The starting design is a nanobody modelled against a Campylobacter beta-lactamase. All structures and changes in binding here come from computation, not measurement.

Target sequence: MRAVSRGEWANAVQYFTAACYNYNDNEAGSCKELGVIYEYGKGGAGPQRVKKNDALSKQAYAQCCKKSGGLMRECCKKVGK

Starting binder: QVQLQESGGGLVQAGGSLRLSCATSTHLSNIEKAAWFRQAPGKEREFVAVLNLSDGRTDYANSVKNRFTISRDNAKNTVYLQMNSLKPEDTAVYYCAALGRGRYGGYFYESLNWGQGTQVTVSS

Computed backbone of the complex, before any changes:
Amino acid sequence: MRAVSRGEWANAVQYFTAACYNYNDNEAGSCKELGVIYEYGKGGAGPQRVKKNDALSKQAYAQCCKKSGGLMRECCKKVGK
Amino acid sequence: QVQLQESGGGLVQAGGSLRLSCATSTHLSNIEKAAWFRQAPGKEREFVAVLNLSDGRTDYANSVKNRFTISRDNAKNTVYLQMNSLKPEDTAVYYCAALGRGRYGGYFYESLNWGQGTQVTVSS
């Protein structure tokens, strides 16, 4: 899937964080997107910048693997499962 | 936001059969994979079956292989689990899951959603 068309990466992180961790038990894909954003960093130098963060990326991928019951294999692979 | 609803659970004697249905809120062409999991009391949710909707490939947990069949009906936007030769250890809440497309504004991403579950009870 290609990157966000509007460049609102910090807002996307807020949305995906809430969906992944706090109130959307049935949605693991938000965890994957969060993992990708933190793995690479997004938004350049602009006000919507999200810096690369390997710890938060790995945490998000682990949650993705867990919430998906292993169906999202890429997530599980990112954390050695 | 794909919504999933399971039905078809119930009480059945060992050796019997049931067909579970998973109705989706979207056309099945928007779903990459559909799967069934189950959870017995006091146990972790475990994989049962998966169907890759793009190429038709299936896979099954060893405990259900040759007894359970996952299938689909595109016209009804429904995925099925045919369960034959049922055993008491098949007793569980059965959940369907779908890997499809989610949306955040104009941004598309892989989305995995779960149904609420349907109870299957197999008596000896």

Numbering is sequential along each chain, not an antibody scheme. The binder leans mostly on its CDR3 loop: Tyr107 and Tyr109 lie against target Phe16 and Glu33, Glu110 pairs with target Lys32, and Leu112 rests on target Ser68, Leu71 and Met72. Framework residues Phe37 and Trp114 extend that patch.

Problem: Is Leu112Val likely to make the binder stickier?

Solution: Yes, it is predicted to be stickier and becomes the current lead. Valine keeps the packing against target Ser68, Leu71 and Met72 and the backbone hydrogen bond to Ala28, though it loses that to Glu27. Binder Ser111 gains a bond to the target Gly29 backbone, so a shorter side chain may let the loop settle better.

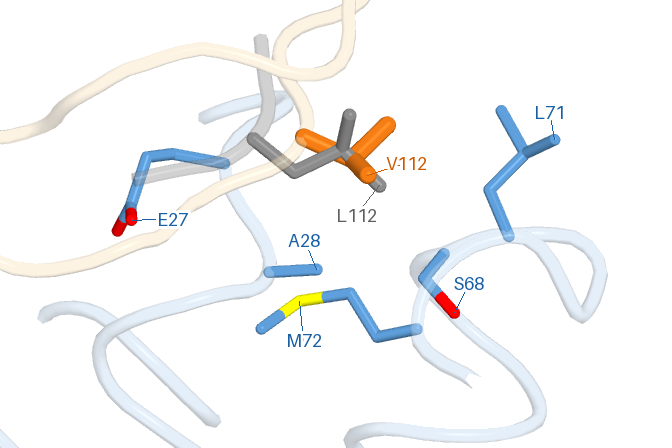
Leu112Val near target Ser68, Leu71 and Met72, with the old side chain gray, the new orange and target residues blue. Here and below, any dashes link polar atoms that lie close in one sampled model; the text goes by what most predictions agree on, which may be fewer bonds.

Problem: Should Phe108Ser be considered a gain-of-binding mutant?

Solution: Yes, it gains predicted binding and is carried forward. Neither residue touches the target steadily. Neighbouring binder Tyr109 gains a hydrogen bond to target Glu27, suggesting an indirect benefit.

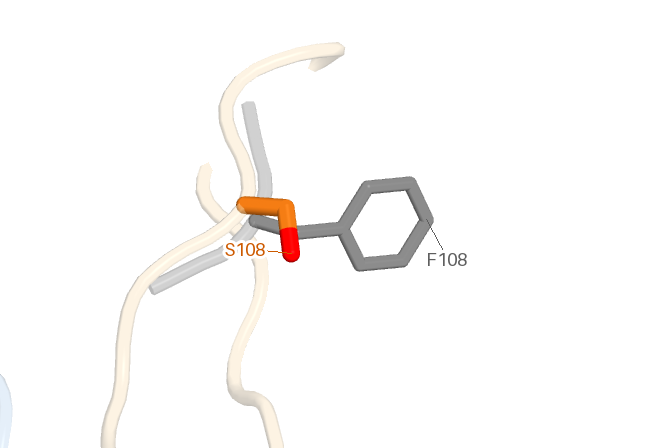
Phe108Ser, with no target residue close enough to draw.

Problem: If the current lead acquires Asn52Lys, Gly100Val, Ser111Thr and Val112Leu, which way does binding move?

Solution: Sharply downward, by prediction, with no reliable placement on the target. Binder positions 52 and 100 have no steady contact to lose, whereas Ser111 bonds to target Glu27 and Gly29, and Val112Leu undoes an earlier gain. No single swap can be blamed.

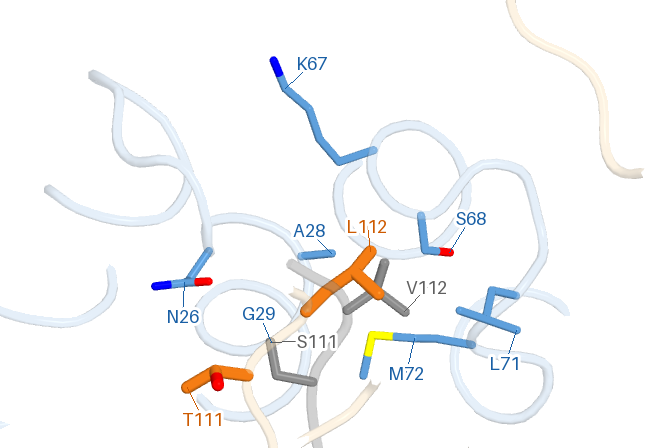
Val112Leu and Ser111Thr near target Ala28, Gly29, Leu71 and Met72.

Problem: Could Tyr104Arg, Gly106Ser, Ser111Asp and Val112Ile give a tighter hold?

Solution: No, the expected hold is far looser, and the bound arrangement is uncertain. In the current lead, Tyr104 lies against target Ala12, Tyr15 and Phe16. Arginine may suit that nonpolar surface poorly, and Asp111 may repel target Glu27, but neither swap is isolated.

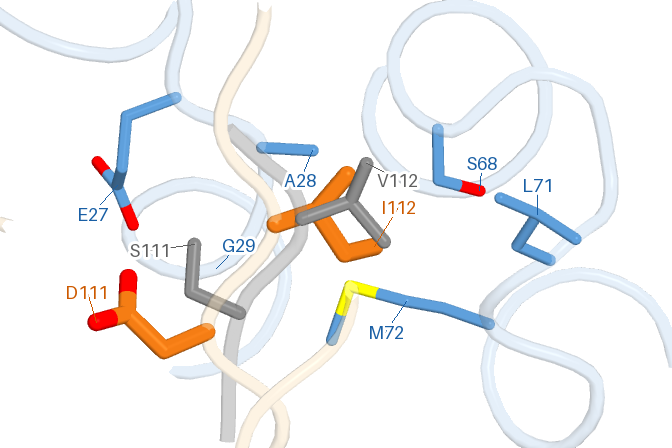
Val112Ile and Ser111Asp near target Glu27, Gly29 and Met72.

Problem: Are Ala35Phe, Arg103Lys, Gly106Tyr and Val112Gln likely to make the binder stickier?

Solution: No, it is computed to be far less sticky, with no dependable fit. Glutamine brings an amide where valine meets target Leu71 and Met72, and the new rings could crowd the interface. Their separate effects are unknown.

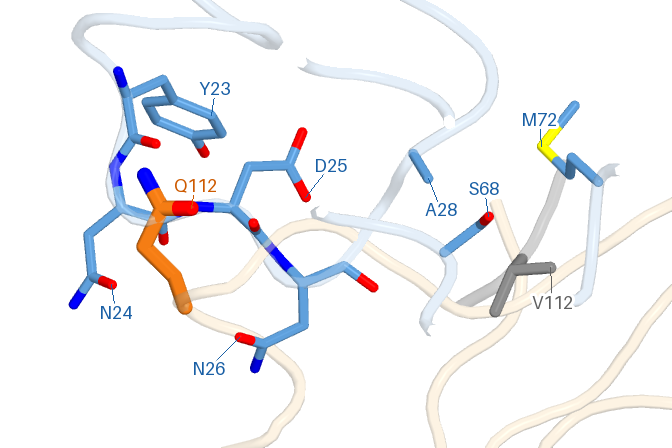
Val112Gln near target Asn26, Ala28, Ser68 and Met72.

Problem: Does Tyr109Gln count as a gain-of-binding mutant?

Solution: No, predicted binding falls steeply, and no convincing complex forms. Binder Tyr109 covers target Phe16, Glu27, Gly29 and Glu33 and hydrogen-bonds to Glu27 and Ser30. Flexible, polar glutamine probably cannot replace the ring's packing.

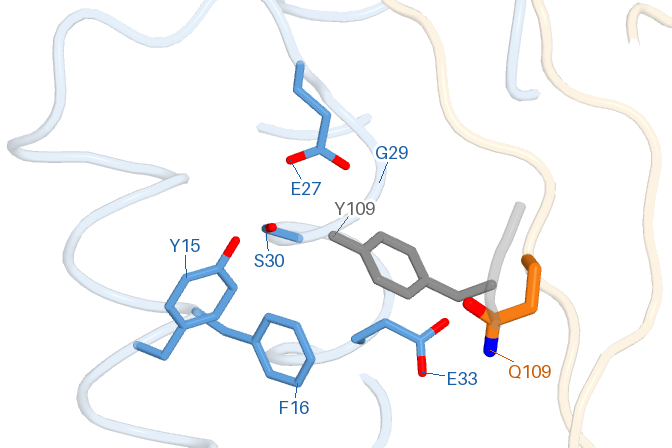
Tyr109Gln near target Phe16, Glu27, Gly29 and Glu33.

Problem: Suppose the current lead takes on Ser111Tyr. Where does binding go?

Solution: Far downward in the model, which cannot place the mutant reliably. The small serine tucks against target Glu27 and the Gly29 backbone, where there is probably no room for a ring.

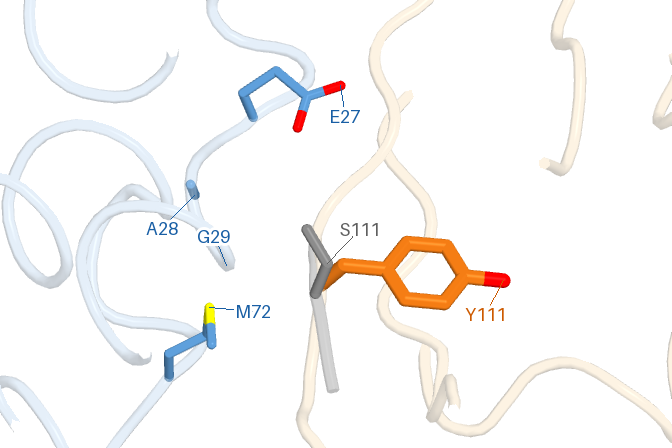
Ser111Tyr near target Glu27, Ala28 and Gly29.

Problem: Could Leu99Phe, Tyr104Gly, Tyr109Asn and Glu110Val tighten the hold?

Solution: No, a much looser hold is predicted, without a settled position. The swaps remove both tyrosine rings from target Phe16 and the charge that pairs with target Lys32. Any of these losses could contribute.

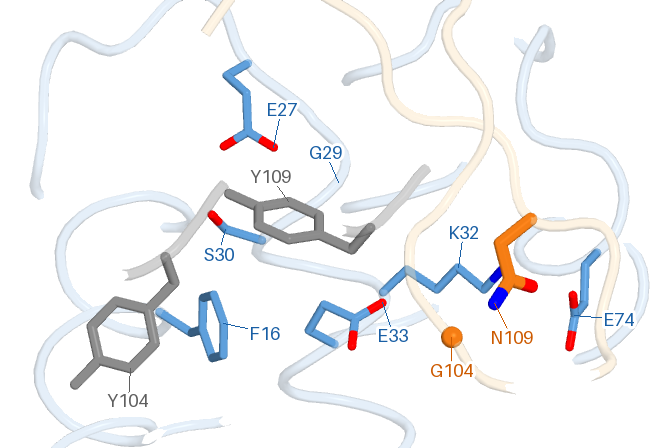
Tyr109Asn and Tyr104Gly near target Phe16, Glu27 and Glu33.

Problem: Is Val112Asn likely to make the binder stickier?

Solution: No, it is predicted to be far less sticky, and its docking is uncertain. Asparagine is near valine in size but polar, suggesting that target Leu71 and Met72 want a hydrophobic partner.

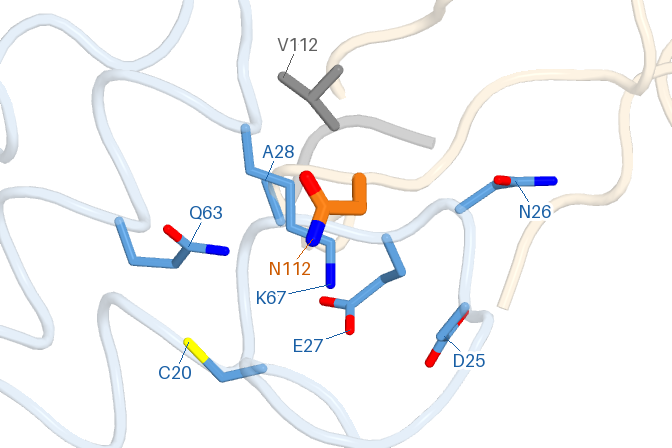
Val112Asn near target Asp25, Asn26 and Ala28.

Problem: Should Glu110Ser be considered a gain-of-binding mutant?

Solution: No, the computed loss is large, with no trustworthy bound structure. Binder Glu110 forms a salt bridge with target Lys32 and leans on Met72. Short, neutral serine cannot form that bridge and probably loses the packing too.

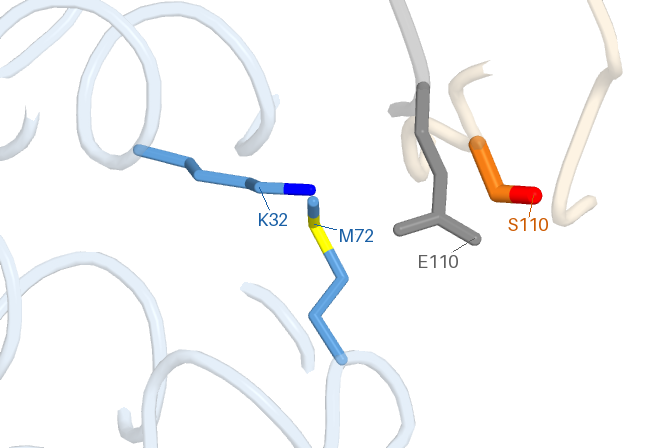
Glu110Ser near target Lys32 and Met72.

Problem: If the current lead acquires Tyr107Phe, which way does binding move?

Solution: Steeply downward, by prediction. Phenylalanine still touches target Val4 and also meets Ala12 and Phe16, but it lacks the hydroxyl that bonds to target Glu33. Nonpolar contact apparently cannot make up for leaving that acid without this partner.

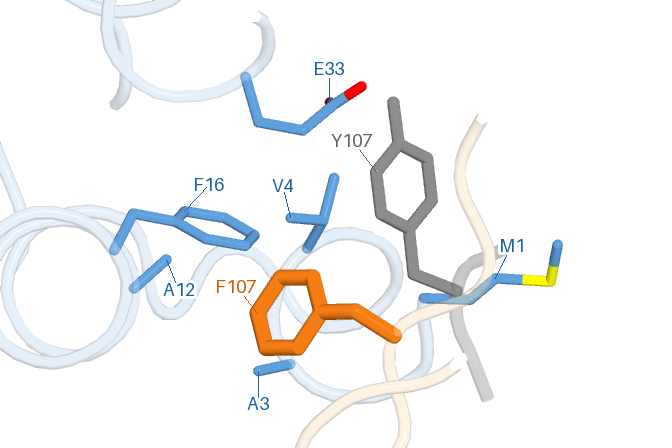
Tyr107Phe near target Val4, Ala12, Phe16 and Glu33.

Problem: Could Tyr107Arg, Ser108Glu, Tyr109Ile and Ser111Asn give a tighter hold?

Solution: Yes, the modelled hold is far tighter, and this mutant becomes the current lead. Binder Arg107 stays against target Val4 and replaces the hydrogen bond to Glu33 with a salt bridge. Binder Ile109 keeps the packing on target Gly29 and Glu33, so a ring is not essential here. The amide of binder Asn111 suits exposed backbone, and this residue bonds to that of target Asn26, Ala28 and Gly29. Binder Glu108 makes no steady contact.

Elsewhere, binder Arg45 gains a salt bridge to target Asp25, and binder Gly105 a backbone bond to target Ser5, while binder Val112 loses its backbone bond to target Ala28. The gain belongs to the swaps as a group.

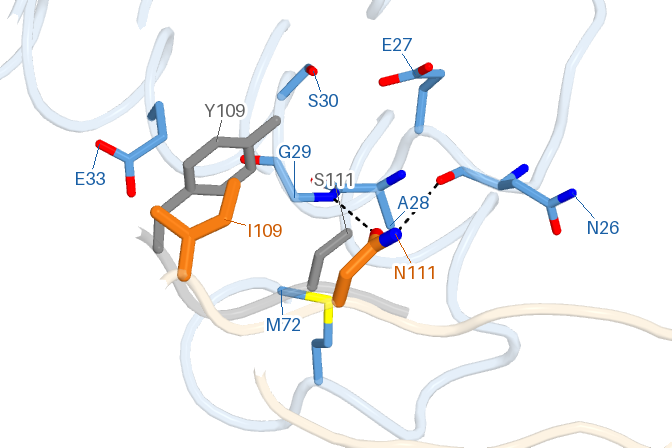
Tyr109Ile and Ser111Asn near target Asn26, Ala28, Gly29 and Glu33.

Problem: Is Gly105Arg likely to make the binder stickier?

Solution: No, predicted binding is about unchanged, so glycine stays. Arginine trades the backbone bond to target Ser5 for contact with Met1 and a salt bridge to Glu27. The gains may merely offset that loss and the cost of ordering a long side chain.

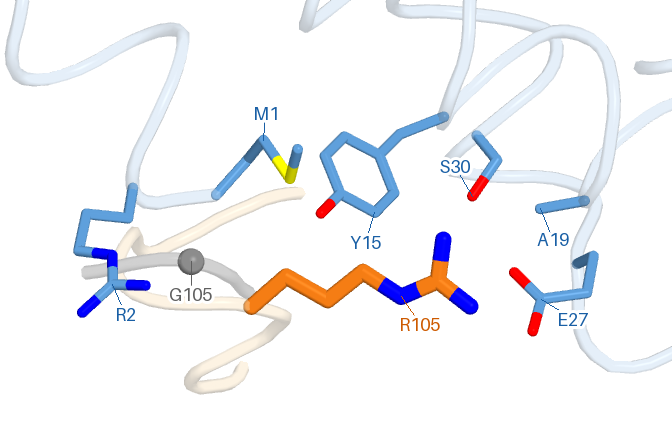
Gly105Arg near target Met1 and Glu27.

Problem: Does Glu108Ser count as a gain-of-binding mutant?

Solution: No, it is computed to be neutral, and glutamate stays. Neither residue has a steady target contact, so Glu108 probably contributes little to the earlier combined gain.

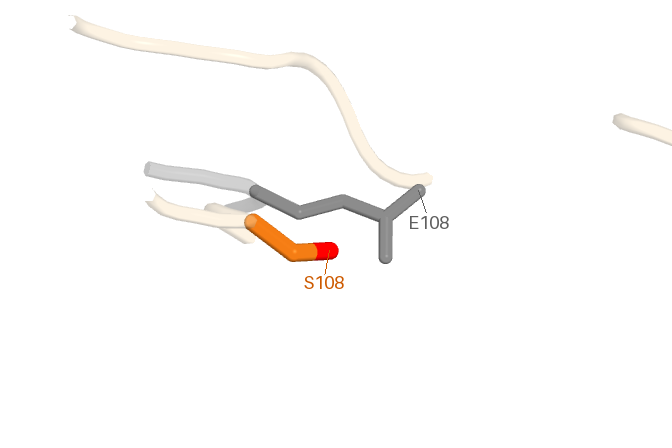
Glu108Ser, with no target residue close enough to draw.

Problem: Suppose the current lead takes on Leu99Tyr, Tyr104Phe, Arg107Thr and Ile109Ser. Where does binding go?

Solution: Far downward in the model, and the binder shifts. Its Tyr99 now lies against target Ser68, Leu71 and Met72, but Thr107 loses target Val4 and Glu33, and Ser109 only grazes target Asn26. The bridge from binder Arg45 to target Asp25 also goes. The new packing apparently cannot replace those anchors.

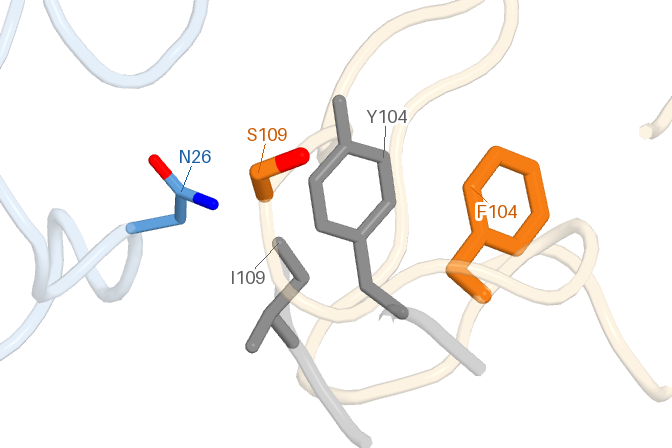
Ile109Ser and Tyr104Phe, with target Asn26.

Problem: Could Asn111Ser tighten the hold?

Solution: No, a looser hold is predicted. Serine keeps the bonds to the backbone of target Asn26 and Gly29, but loses the bond to Ala28 and the packing on Gly29. This single reversal supports a contribution from asparagine's longer reach.

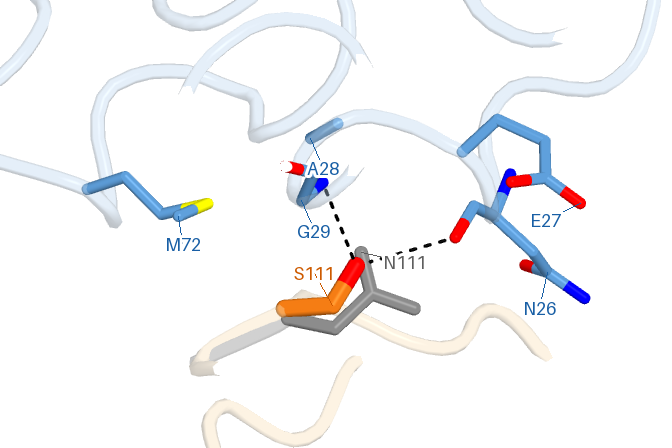
Asn111Ser near target Asn26, Ala28 and Gly29.

Problem: Is Gly106Asn likely to make the binder stickier?

Solution: No, expected binding stays about the same, and the swap is dropped. Either residue only brushes target Ser5, and binder Gly105 loses its bond to that serine at little apparent cost.

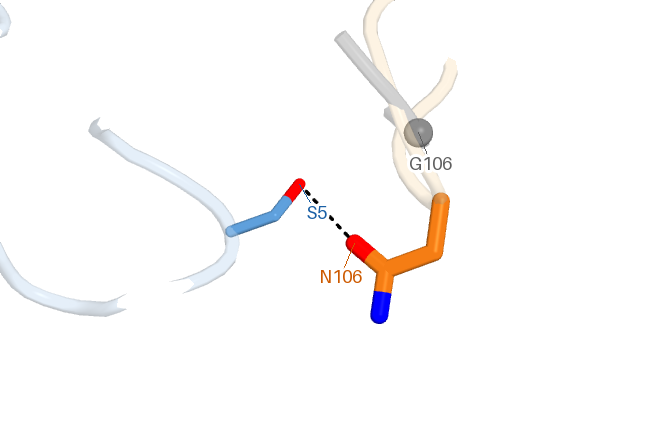
Gly106Asn near target Ser5.

The best design overall carries Tyr107Arg, Phe108Glu, Tyr109Ile, Ser111Asn and Leu112Val, and is predicted to bind far better than the start.

Final binder: QVQLQESGGGLVQAGGSLRLSCATSTHLSNIEKAAWFRQAPGKEREFVAVLNLSDGRTDYANSVKNRFTISRDNAKNTVYLQMNSLKPEDTAVYYCAALGRGRYGGREIENVNWGQGTQVTVSS

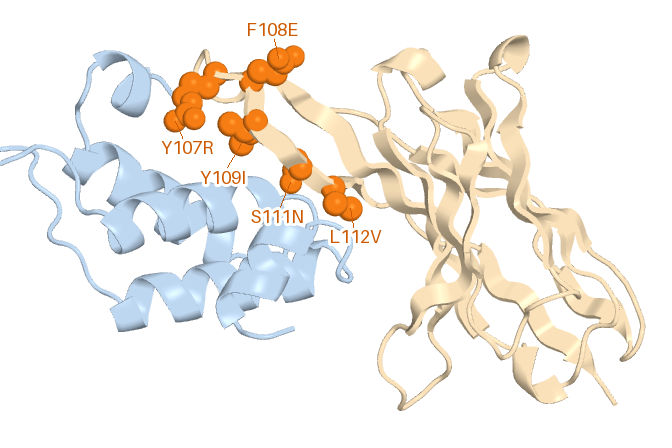
The final complex, with the target pale blue, the binder pale orange and side chains that differ from the start as orange spheres.

The predictions favor an interface carried by binder positions 107 and 109 to 112, supported by framework Phe37, Arg45 and Trp114. Position 107 wants a hydrogen-bond donor or positive charge for target Glu33, and 110 an acid for target Lys32. Position 109 wants nonpolar bulk over target Gly29, 111 a compact polar side chain, preferably asparagine, and 112 a small hydrophobe such as valine against target Leu71 and Met72.

Binder positions 105, 106 and 108 allow some variation, although serine fares better than phenylalanine at 108. The swaps to avoid are those that strip target Glu33 or Lys32 of a partner, put a ring at binder position 111, or replace the packing at 109 or 112 with a polar amide.